Mutating a nanobody against an MraZ domain-containing protein from Phycisphaerae

Target sequence: MKFFGEVANQPVDPKGRLTIPKQFRAGLEEESQIFLHKYQLEVLRLVPFSTLKKEAKKYKKRAKARHLAREEFFRTFTPVTLDSQGRLLIPGVLRESYVSGDKVFVSGLGDYIKLYFNTSVEEIPDGKEHLDQIDSSA

Starting nanobody (VHH), 118 residues: QVKLEESGGGLVQAGGSLRLSCAASGRTFSLQEMGWFRQTPGKERELVAAIDWLDGDTHYADSVKGRFTISRDNAKSTVYLQMNSLKPEDTAVYYCAALLYSSPYVYWGPGTQVTVSS

This is the structural model for those sequences.
């Protein structure tokens, strides 16, 4: 298990790039592939390939109890990559559906990361901090 | 791939109750999750309650826990929101929303007004 802690108010830029908190980057970079997962109405997951393999095995065991075809399960995952600045691009269709502002709440849950959109954040960090976050590796 | 229609909104006194309904039509066999959002002018939509279509697991915003109950009728492809102990702060347009396994989109209803007078 690699992903622990929570980070509020992570910026999403106008192009749909989400800056991943530094504490999560090493665990994602170890993986041959990482995926955005259409998980819940307000939530995408960021799922490493190692975790997807485990979940696919569990899904196979439960297939008899579900009316959902196996192919539909895998359609909920979209491969993504981190850039050199630790950002990922949220693909256009998912961006249109999930991204309603410029902030994301990021939560590590051991084997995967949850990305919460449309959260009721009463306070946004100081505008100076926001500008500094946009000016990433500089 | 689905069309959503809300009903049950209206005017109610503080402490009162309302029950919202949202009927889905179209590719309803692919429903993944349904839920309710609400929005007041000048604010972002916020999740109120959601229910997983397959296993019926629910989750709620902290502001409505213990007062609101989401439920579903799979045969009618309908989700309900029972709203009890209503407060003026619950005044908003309530939107039904749906996820389908077969589509990358979130589907939205047109919304229904709930007004709670003090």
């Amino acid at each position: 298990m690699k992903f622990f802690g929570e980070v509020a108010n992570q910026p999403v830029d106008p192009k749909g790039r989400l800056t991943i908190p530094k504490q999560f980057r090493a665990g994602l970079e170890e993986e041959s592939q990482i995926f955005l997962h259409k998980y819940q109405l307000e939530v995408l997951r960021l799922v490493p390939f190692s975790t997807l393999k485990k979940e696919a095995k569990k899904y196979k065991k439960r297939a008899k109890a579900r009316h959902l075809a196996r192919e539909e399960f895998f359609r909920t995952f979209t491969p993504v990559t981190l850039d050199s600045q630790g950002r990922l691009l949220i693909p256009g269709v998912l961006r249109e559906s999930y991204v309603s502002g410029d902030k994301v709440f990021v939560s590590g849950l051991g084997d995967y990361i949850k990305l919460y959109f449309n959260t009721s954040v009463e306070e946004i960090p100081d505008g100076k901090e926001h500008l500094d976050q946009i000016d990433s590796s500089a | 791939q689905v069309k959503l229609e809300e009903s049950g909104g209206g005017l109610v006194q503080a402490g009162g109750s309302l029950r919202l309904s949202c009927a889905a039509s179209g590719r309803t066999f692919s429903l993944q999750e349904m839920g309710w959002f609400r929005q007041t002018p000048g604010k972002e939509r916020e999740l109120v309650a959601a229910i997983d279509w397959l296993d019926g697991d629910t989750h709620y915003a902290d502001s409505v826990k213990g007062r609101f109950t989401i439920s579903r009728d799979n045969a009618k492809s309908t989700v309900y929101l029972q709203m009890n102990s209503l407060k003026p702060e619950d005044t908003a347009v309530y939107y039904c929303a749906a996820l389908l396994y077969s589509s990358p989109y979130v589907y939205w209803g047109p919304g229904t007004q709930v007004t709670v007078s003090s």

The site centred on the target's strand residues K38, Y39 and Q40 and the loop residues L41 and E42. Flanking them were loop residue L68 and helical residues E72, V93, S97 and Y98. The binder met the central stretch with CDR1, CDR3 and part of its framework, while CDR3 also reached the helices. Numbering runs sequentially along each chain, not by an antibody scheme. Every structure and outcome here came from a prediction model, and no binding was measured.

1. Q32->E, in the binder's CDR1, was predicted to impair binding severely. The glutamine had hydrogen-bonded to the backbone of target K38 and Y39, and the mutant could not be placed reliably. Glutamate has a similar shape but lacks the amide's hydrogen-bond donor, which this strand may have needed.

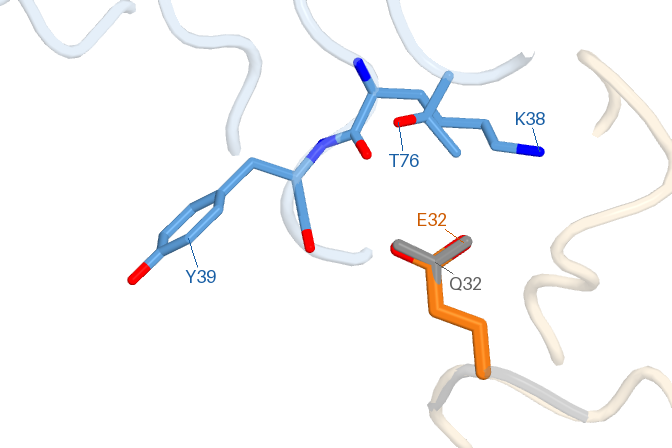
Q32->E overlaid on the earlier pose near target K38, Y39 and T76, with the old side chain gray, the new one orange and target residues blue. In every panel, a dashed line is a polar contact in that particular model; only those that persist from model to model count as bonds in the text.

2. With S103->D, P104->T and V106->L in CDR3, the design was less likely to bind, by the model. Binder S103 and V106 had used their backbones to hydrogen-bond to target K38 and S97, respectively. P104 had rested on target V93, and V106 against S97 and Y98. No dependable pose remained, and no single mutation could be blamed.

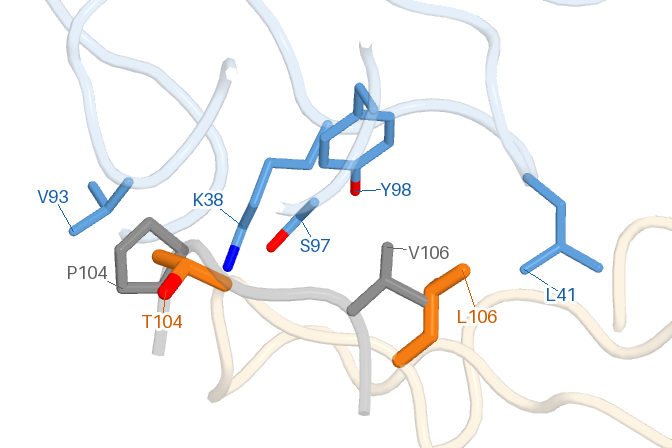
V106->L and P104->T with target K38, V93, S97 and Y98.

3. Combining S30->N in CDR1 with L100->V and Y105->G in CDR3 made binding far less likely, by the model. Binder S30 had only grazed target E72, the L100 backbone had bonded to target K38, and Y105 had leaned on target V93. The new pose was uncertain. A branched valine and a flexible glycine may together have altered the loop's shape.

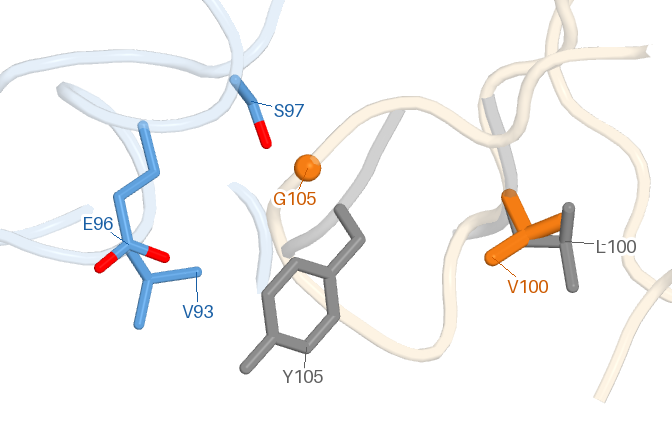
Y105->G and L100->V overlaid on the earlier pose beside target V93, E96 and S97.

4. The CDR3 mutations L100->E, Y101->Q and V106->T were predicted to impair binding greatly. Binder Y101 had lain against target L68 and E72, while L100 and V106 contacted target K38 and the S97 helix. The model found no convincing arrangement. Making three largely nonpolar side chains polar at once may have removed too much hydrophobic surface.

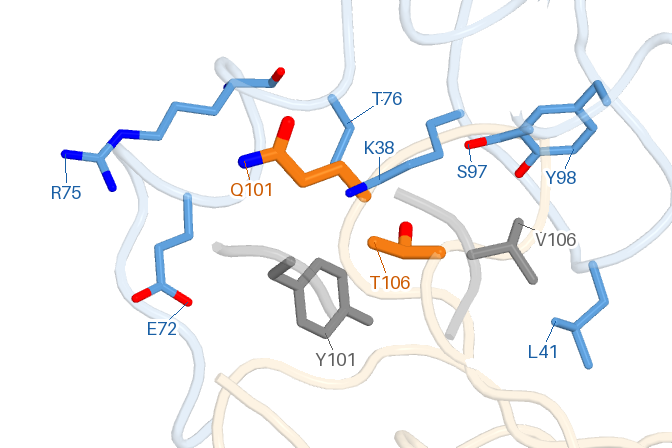
Y101->Q and V106->T superimposed on the earlier pose near target E72, T76, S97 and Y98.

5. Q32->S, L99->Y and V106->W left the binder much less likely to bind, by the model. Binder L99 had nestled against target K38, Q40 and L41. No trustworthy pose emerged. Serine may have been too short for the backbone bonds of Q32, and either aromatic ring may have crowded the interface.

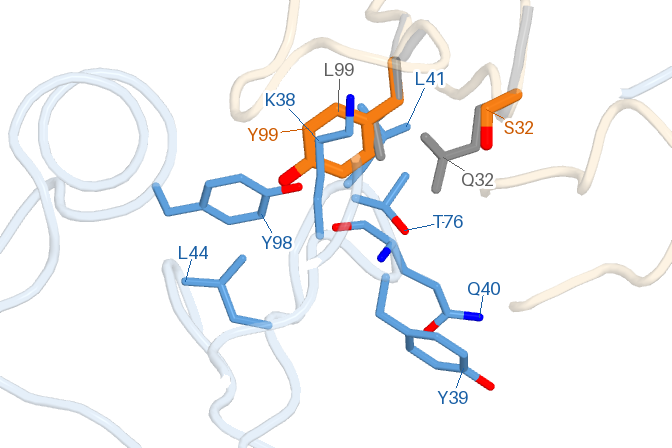
L99->Y and Q32->S overlaid on the earlier pose near target K38, Y39, Q40 and L41.

6. Together, L31->I in CDR1, D52->Y in CDR2 and V106->I in CDR3 were predicted to impair binding. Of these binder residues only V106 had made steady contact, with target S97 and Y98. The mutant's placement was unreliable, and the contacts did not reveal why.

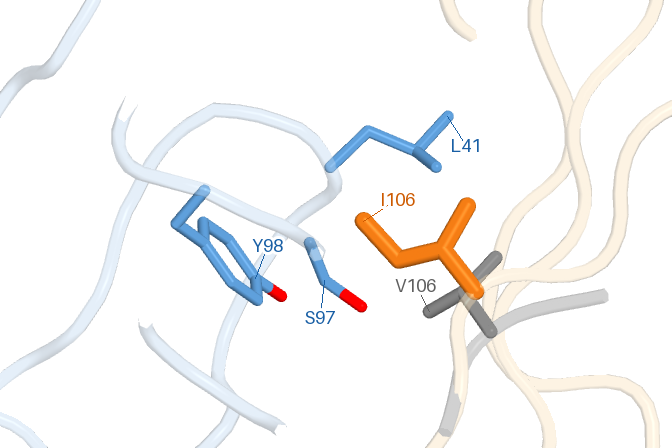
V106->I beside target L41, S97 and Y98.

7. L99->F alone made the design far less likely to bind, by the model. Leucine had fitted against target K38, Q40 and L41, whereas phenylalanine gave no settled pose. Both are hydrophobic, so the spot probably selected for size and shape, consistent with the earlier design containing tyrosine.

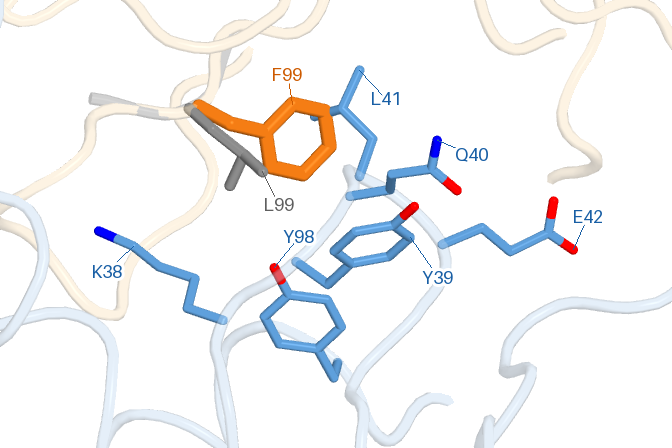
L99->F superimposed on the earlier pose among target K38, Q40, L41 and Y98.

8. L54->V, in CDR2, was predicted to impair binding sharply. Leucine had merely brushed target R66 and H67, yet the valine design could not be docked with confidence. The shorter side chain may have lost its reach, though so light a contact hardly explained the size of the effect.

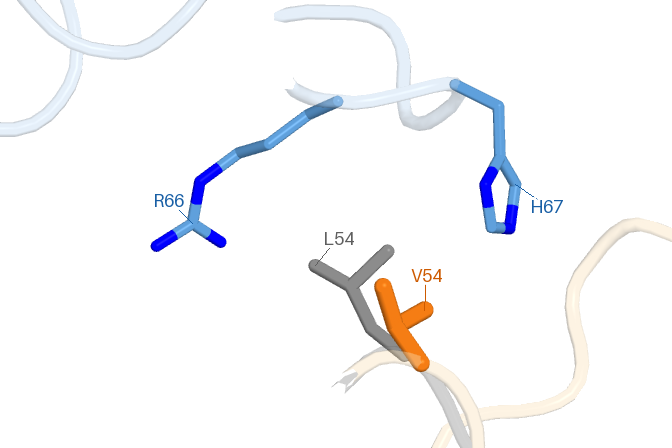
L54->V overlaid on the earlier pose next to target R66 and H67.

9. After S103->T, binding was much less likely, by the model. The serine's backbone had hydrogen-bonded to target K38, and the mutant had no reliable pose. Threonine's branching may have disfavored the loop conformation behind that bond. The starting sequence remained the best design so far.

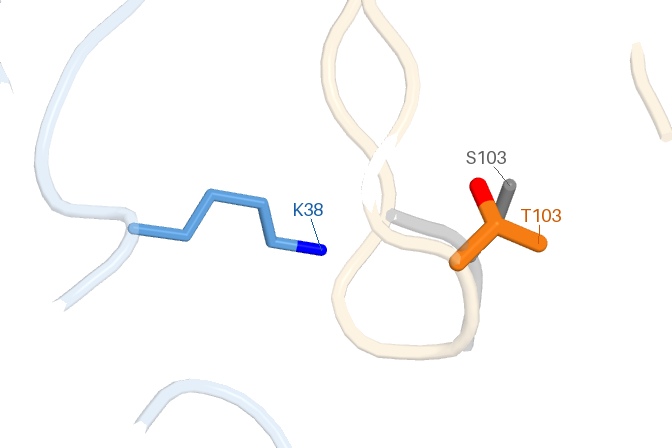
S103->T superimposed on the earlier pose beside target K38.

10. D52->N, L54->I and Y105->T were predicted to improve binding greatly, and all three were carried forward. Binder position 52 still made no steady contact. I54 settled against target R66 and L68, suggesting that a hydrophobic side chain longer than valine suited this loop. T105 only skimmed target V93 and S97, where tyrosine had pressed on V93. The pose shifted, and binder framework residue L47 gained a backbone-to-backbone hydrogen bond with target N118. This design alone could not apportion the credit.

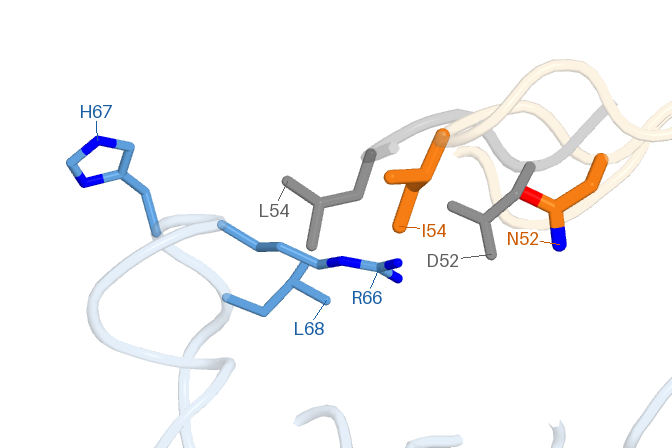
L54->I and D52->N with target R66, H67 and L68.

11. The reversion T105->Y made binding less likely, by the model, than in design 10, the best design so far. Tyrosine regained its contact with target V93, but the pose moved. Binder L47 lost its bond to target N118, and binder H59 its contact with target Q40. Threonine therefore contributed, perhaps by permitting a better overall seating, and it was kept.

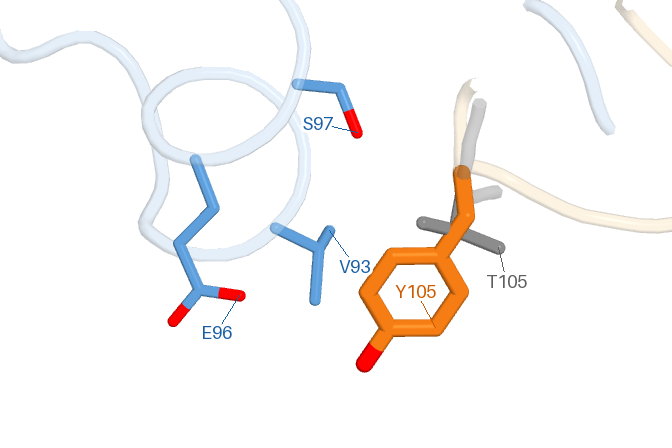
T105->Y beside target V93, E96 and S97.

12. E33->Y and G35->V in CDR1, with P104->N in CDR3, were predicted to impair binding heavily. Binder E33 had lain against target Q40 and L41 and bonded to the L41 backbone, despite sitting near the like-charged E42. G35 had lightly touched target L41, and P104 target K38, V93 and L94. No credible pose resulted, possibly because two larger side chains crowded target L41.

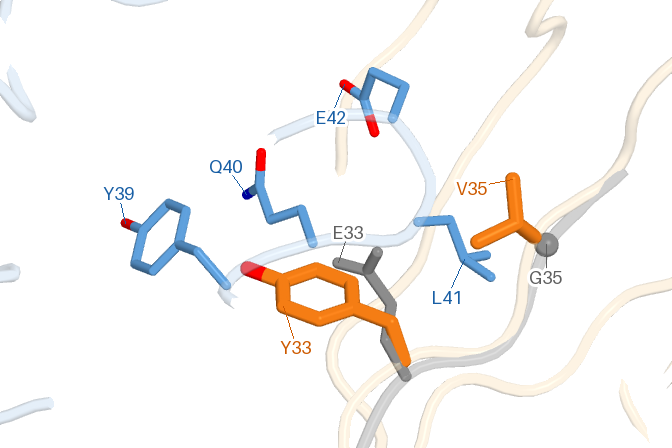
E33->Y and G35->V overlaid on the earlier pose near target Q40, L41 and E42.

13. A50->G, in CDR2, left predicted binding about the same and was not kept. Alanine's faint contact with target L41 disappeared. Binder H59 gained a hydrogen bond to target Q40, while binder Q32 lost its bond to the target Y39 backbone. The methyl group apparently mattered little.

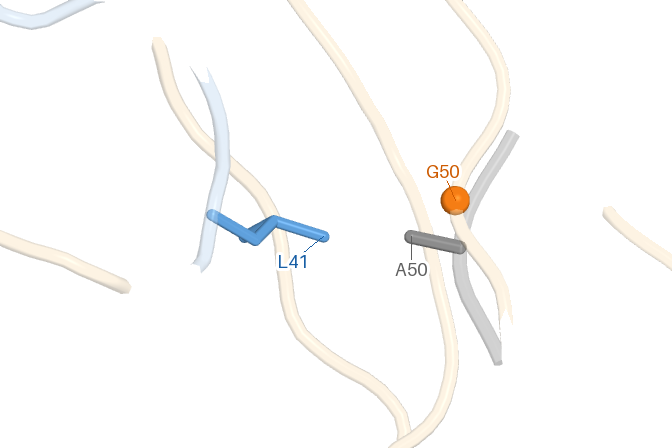
A50->G next to target L41.

14. V106->T on its own was predicted to improve binding, giving a new best design so far. The binder kept its backbone hydrogen bond to target S97 but lost valine's close fit against S97 and Y98, so the contacts did not explain the gain. A polar group of similar size may suit this spot. Design 4 had included the same mutation, showing how a combination can hide the effect of one member.

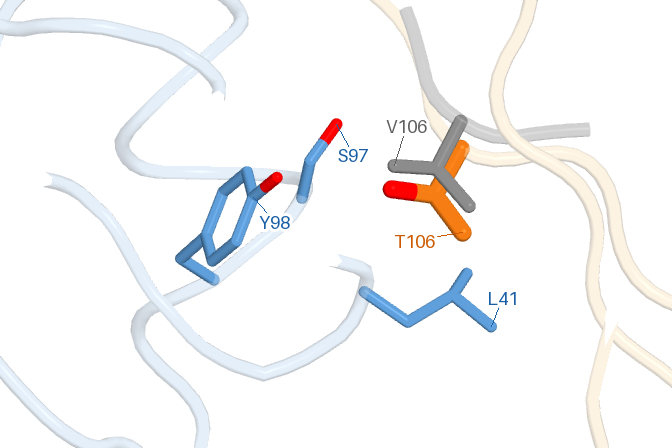
V106->T with target L41, S97 and Y98.

15. With D57->R in CDR2, the design was far less likely to bind, by the model. Aspartate had touched and hydrogen-bonded to target Q133, while lying near the negative E129. Arginine might have paired with that glutamate, but no secure pose was found. The short hydrogen-bond acceptor perhaps mattered more than relieving the repulsion.

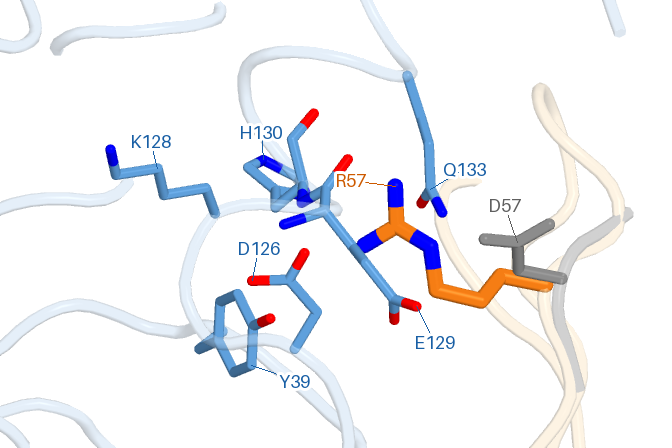
D57->R superimposed on the earlier pose near target K128, E129, H130 and Q133.

16. D55->S, Y101->H and P104->I together were predicted to impair binding markedly. Binder position 55 lost its hydrogen bond to target Q133, and H101 only grazed target E72 and T76, where tyrosine had sat firmly. I104 added target L94 to the V93 contact. Elsewhere, binder Q32 lost its bond to the target K38 backbone, and binder H59 left target Q40. These scattered losses probably outweighed the added hydrophobic contact.

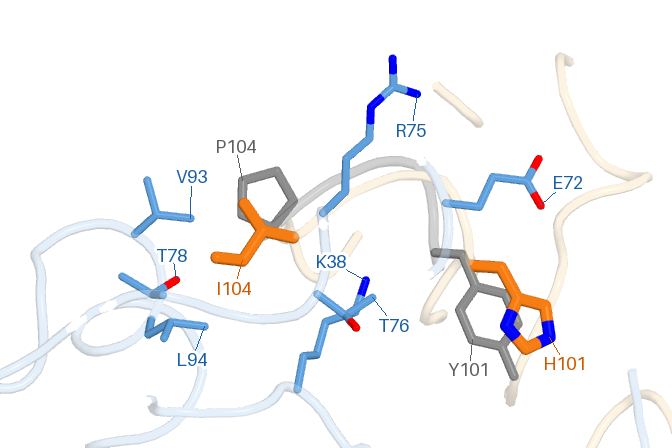
Y101->H and P104->I with target E72, T76, V93 and L94.

17. L99->V, Y101->F and T105->N in CDR3 made binding much less likely, by the model. Binder L99 had fitted against target K38, Q40 and L41, Y101 against target E72 and T76, and T105 loosely beside target V93 and S97. The mutant's position was uncertain. A shorter side chain at 99 or the missing hydroxyl at 101 could have contributed, but neither was tested alone.

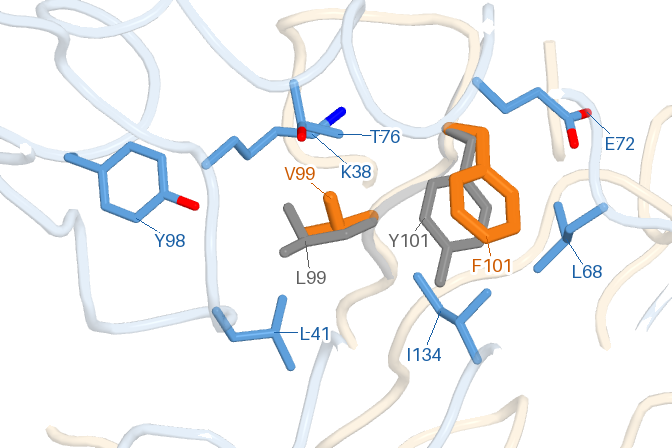
Y101->F and L99->V overlaid on the earlier pose near target K38, L41, E72 and T76.

Design 14 was the best overall, carrying D52->N, L54->I, Y105->T and V106->T. It was far more likely to bind than the start, by the model, although its interface was predicted with only moderate confidence.

Final sequence: QVKLEESGGGLVQAGGSLRLSCAASGRTFSLQEMGWFRQTPGKERELVAAINWIDGDTHYADSVKGRFTISRDNAKSTVYLQMNSLKPEDTAVYYCAALLYSSPTTYWGPGTQVTVSS

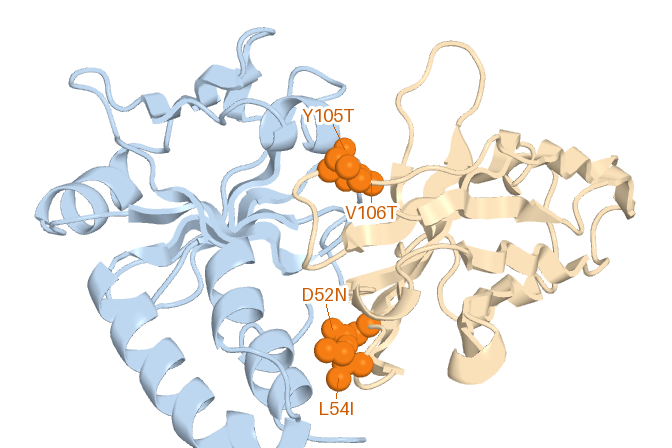
The whole final complex, with the target pale blue, the binder pale orange and side chains that differ from the start as orange spheres.

The predictions favored a binder that preserved a close fit around the target's K38 to E42 stretch. Binder E33, F37, A97 and L99 surrounded target L41, with leucine preferred over an aromatic ring at 99. Target K38 was held by the amide of binder Q32 and the backbones of L100 and S103, with serine preferred over threonine at 103.

Around that core, they favored a hydrophobic side chain longer than valine at binder position 54, facing target R66 and L68, and small, polar threonines at 105 and 106, beside target V93 and S97. Binder L47 bonded through its backbone to target N118. Binder D55 and D57 supplied hydrogen bonds to target Q133, and Y101 covered target E72 and T76, though 55 and 101 were changed only in combinations. The predictions argued against a negative charge at 32, arginine at 57, extra bulk at 99, and restoring tyrosine at 105 for the sake of one local contact.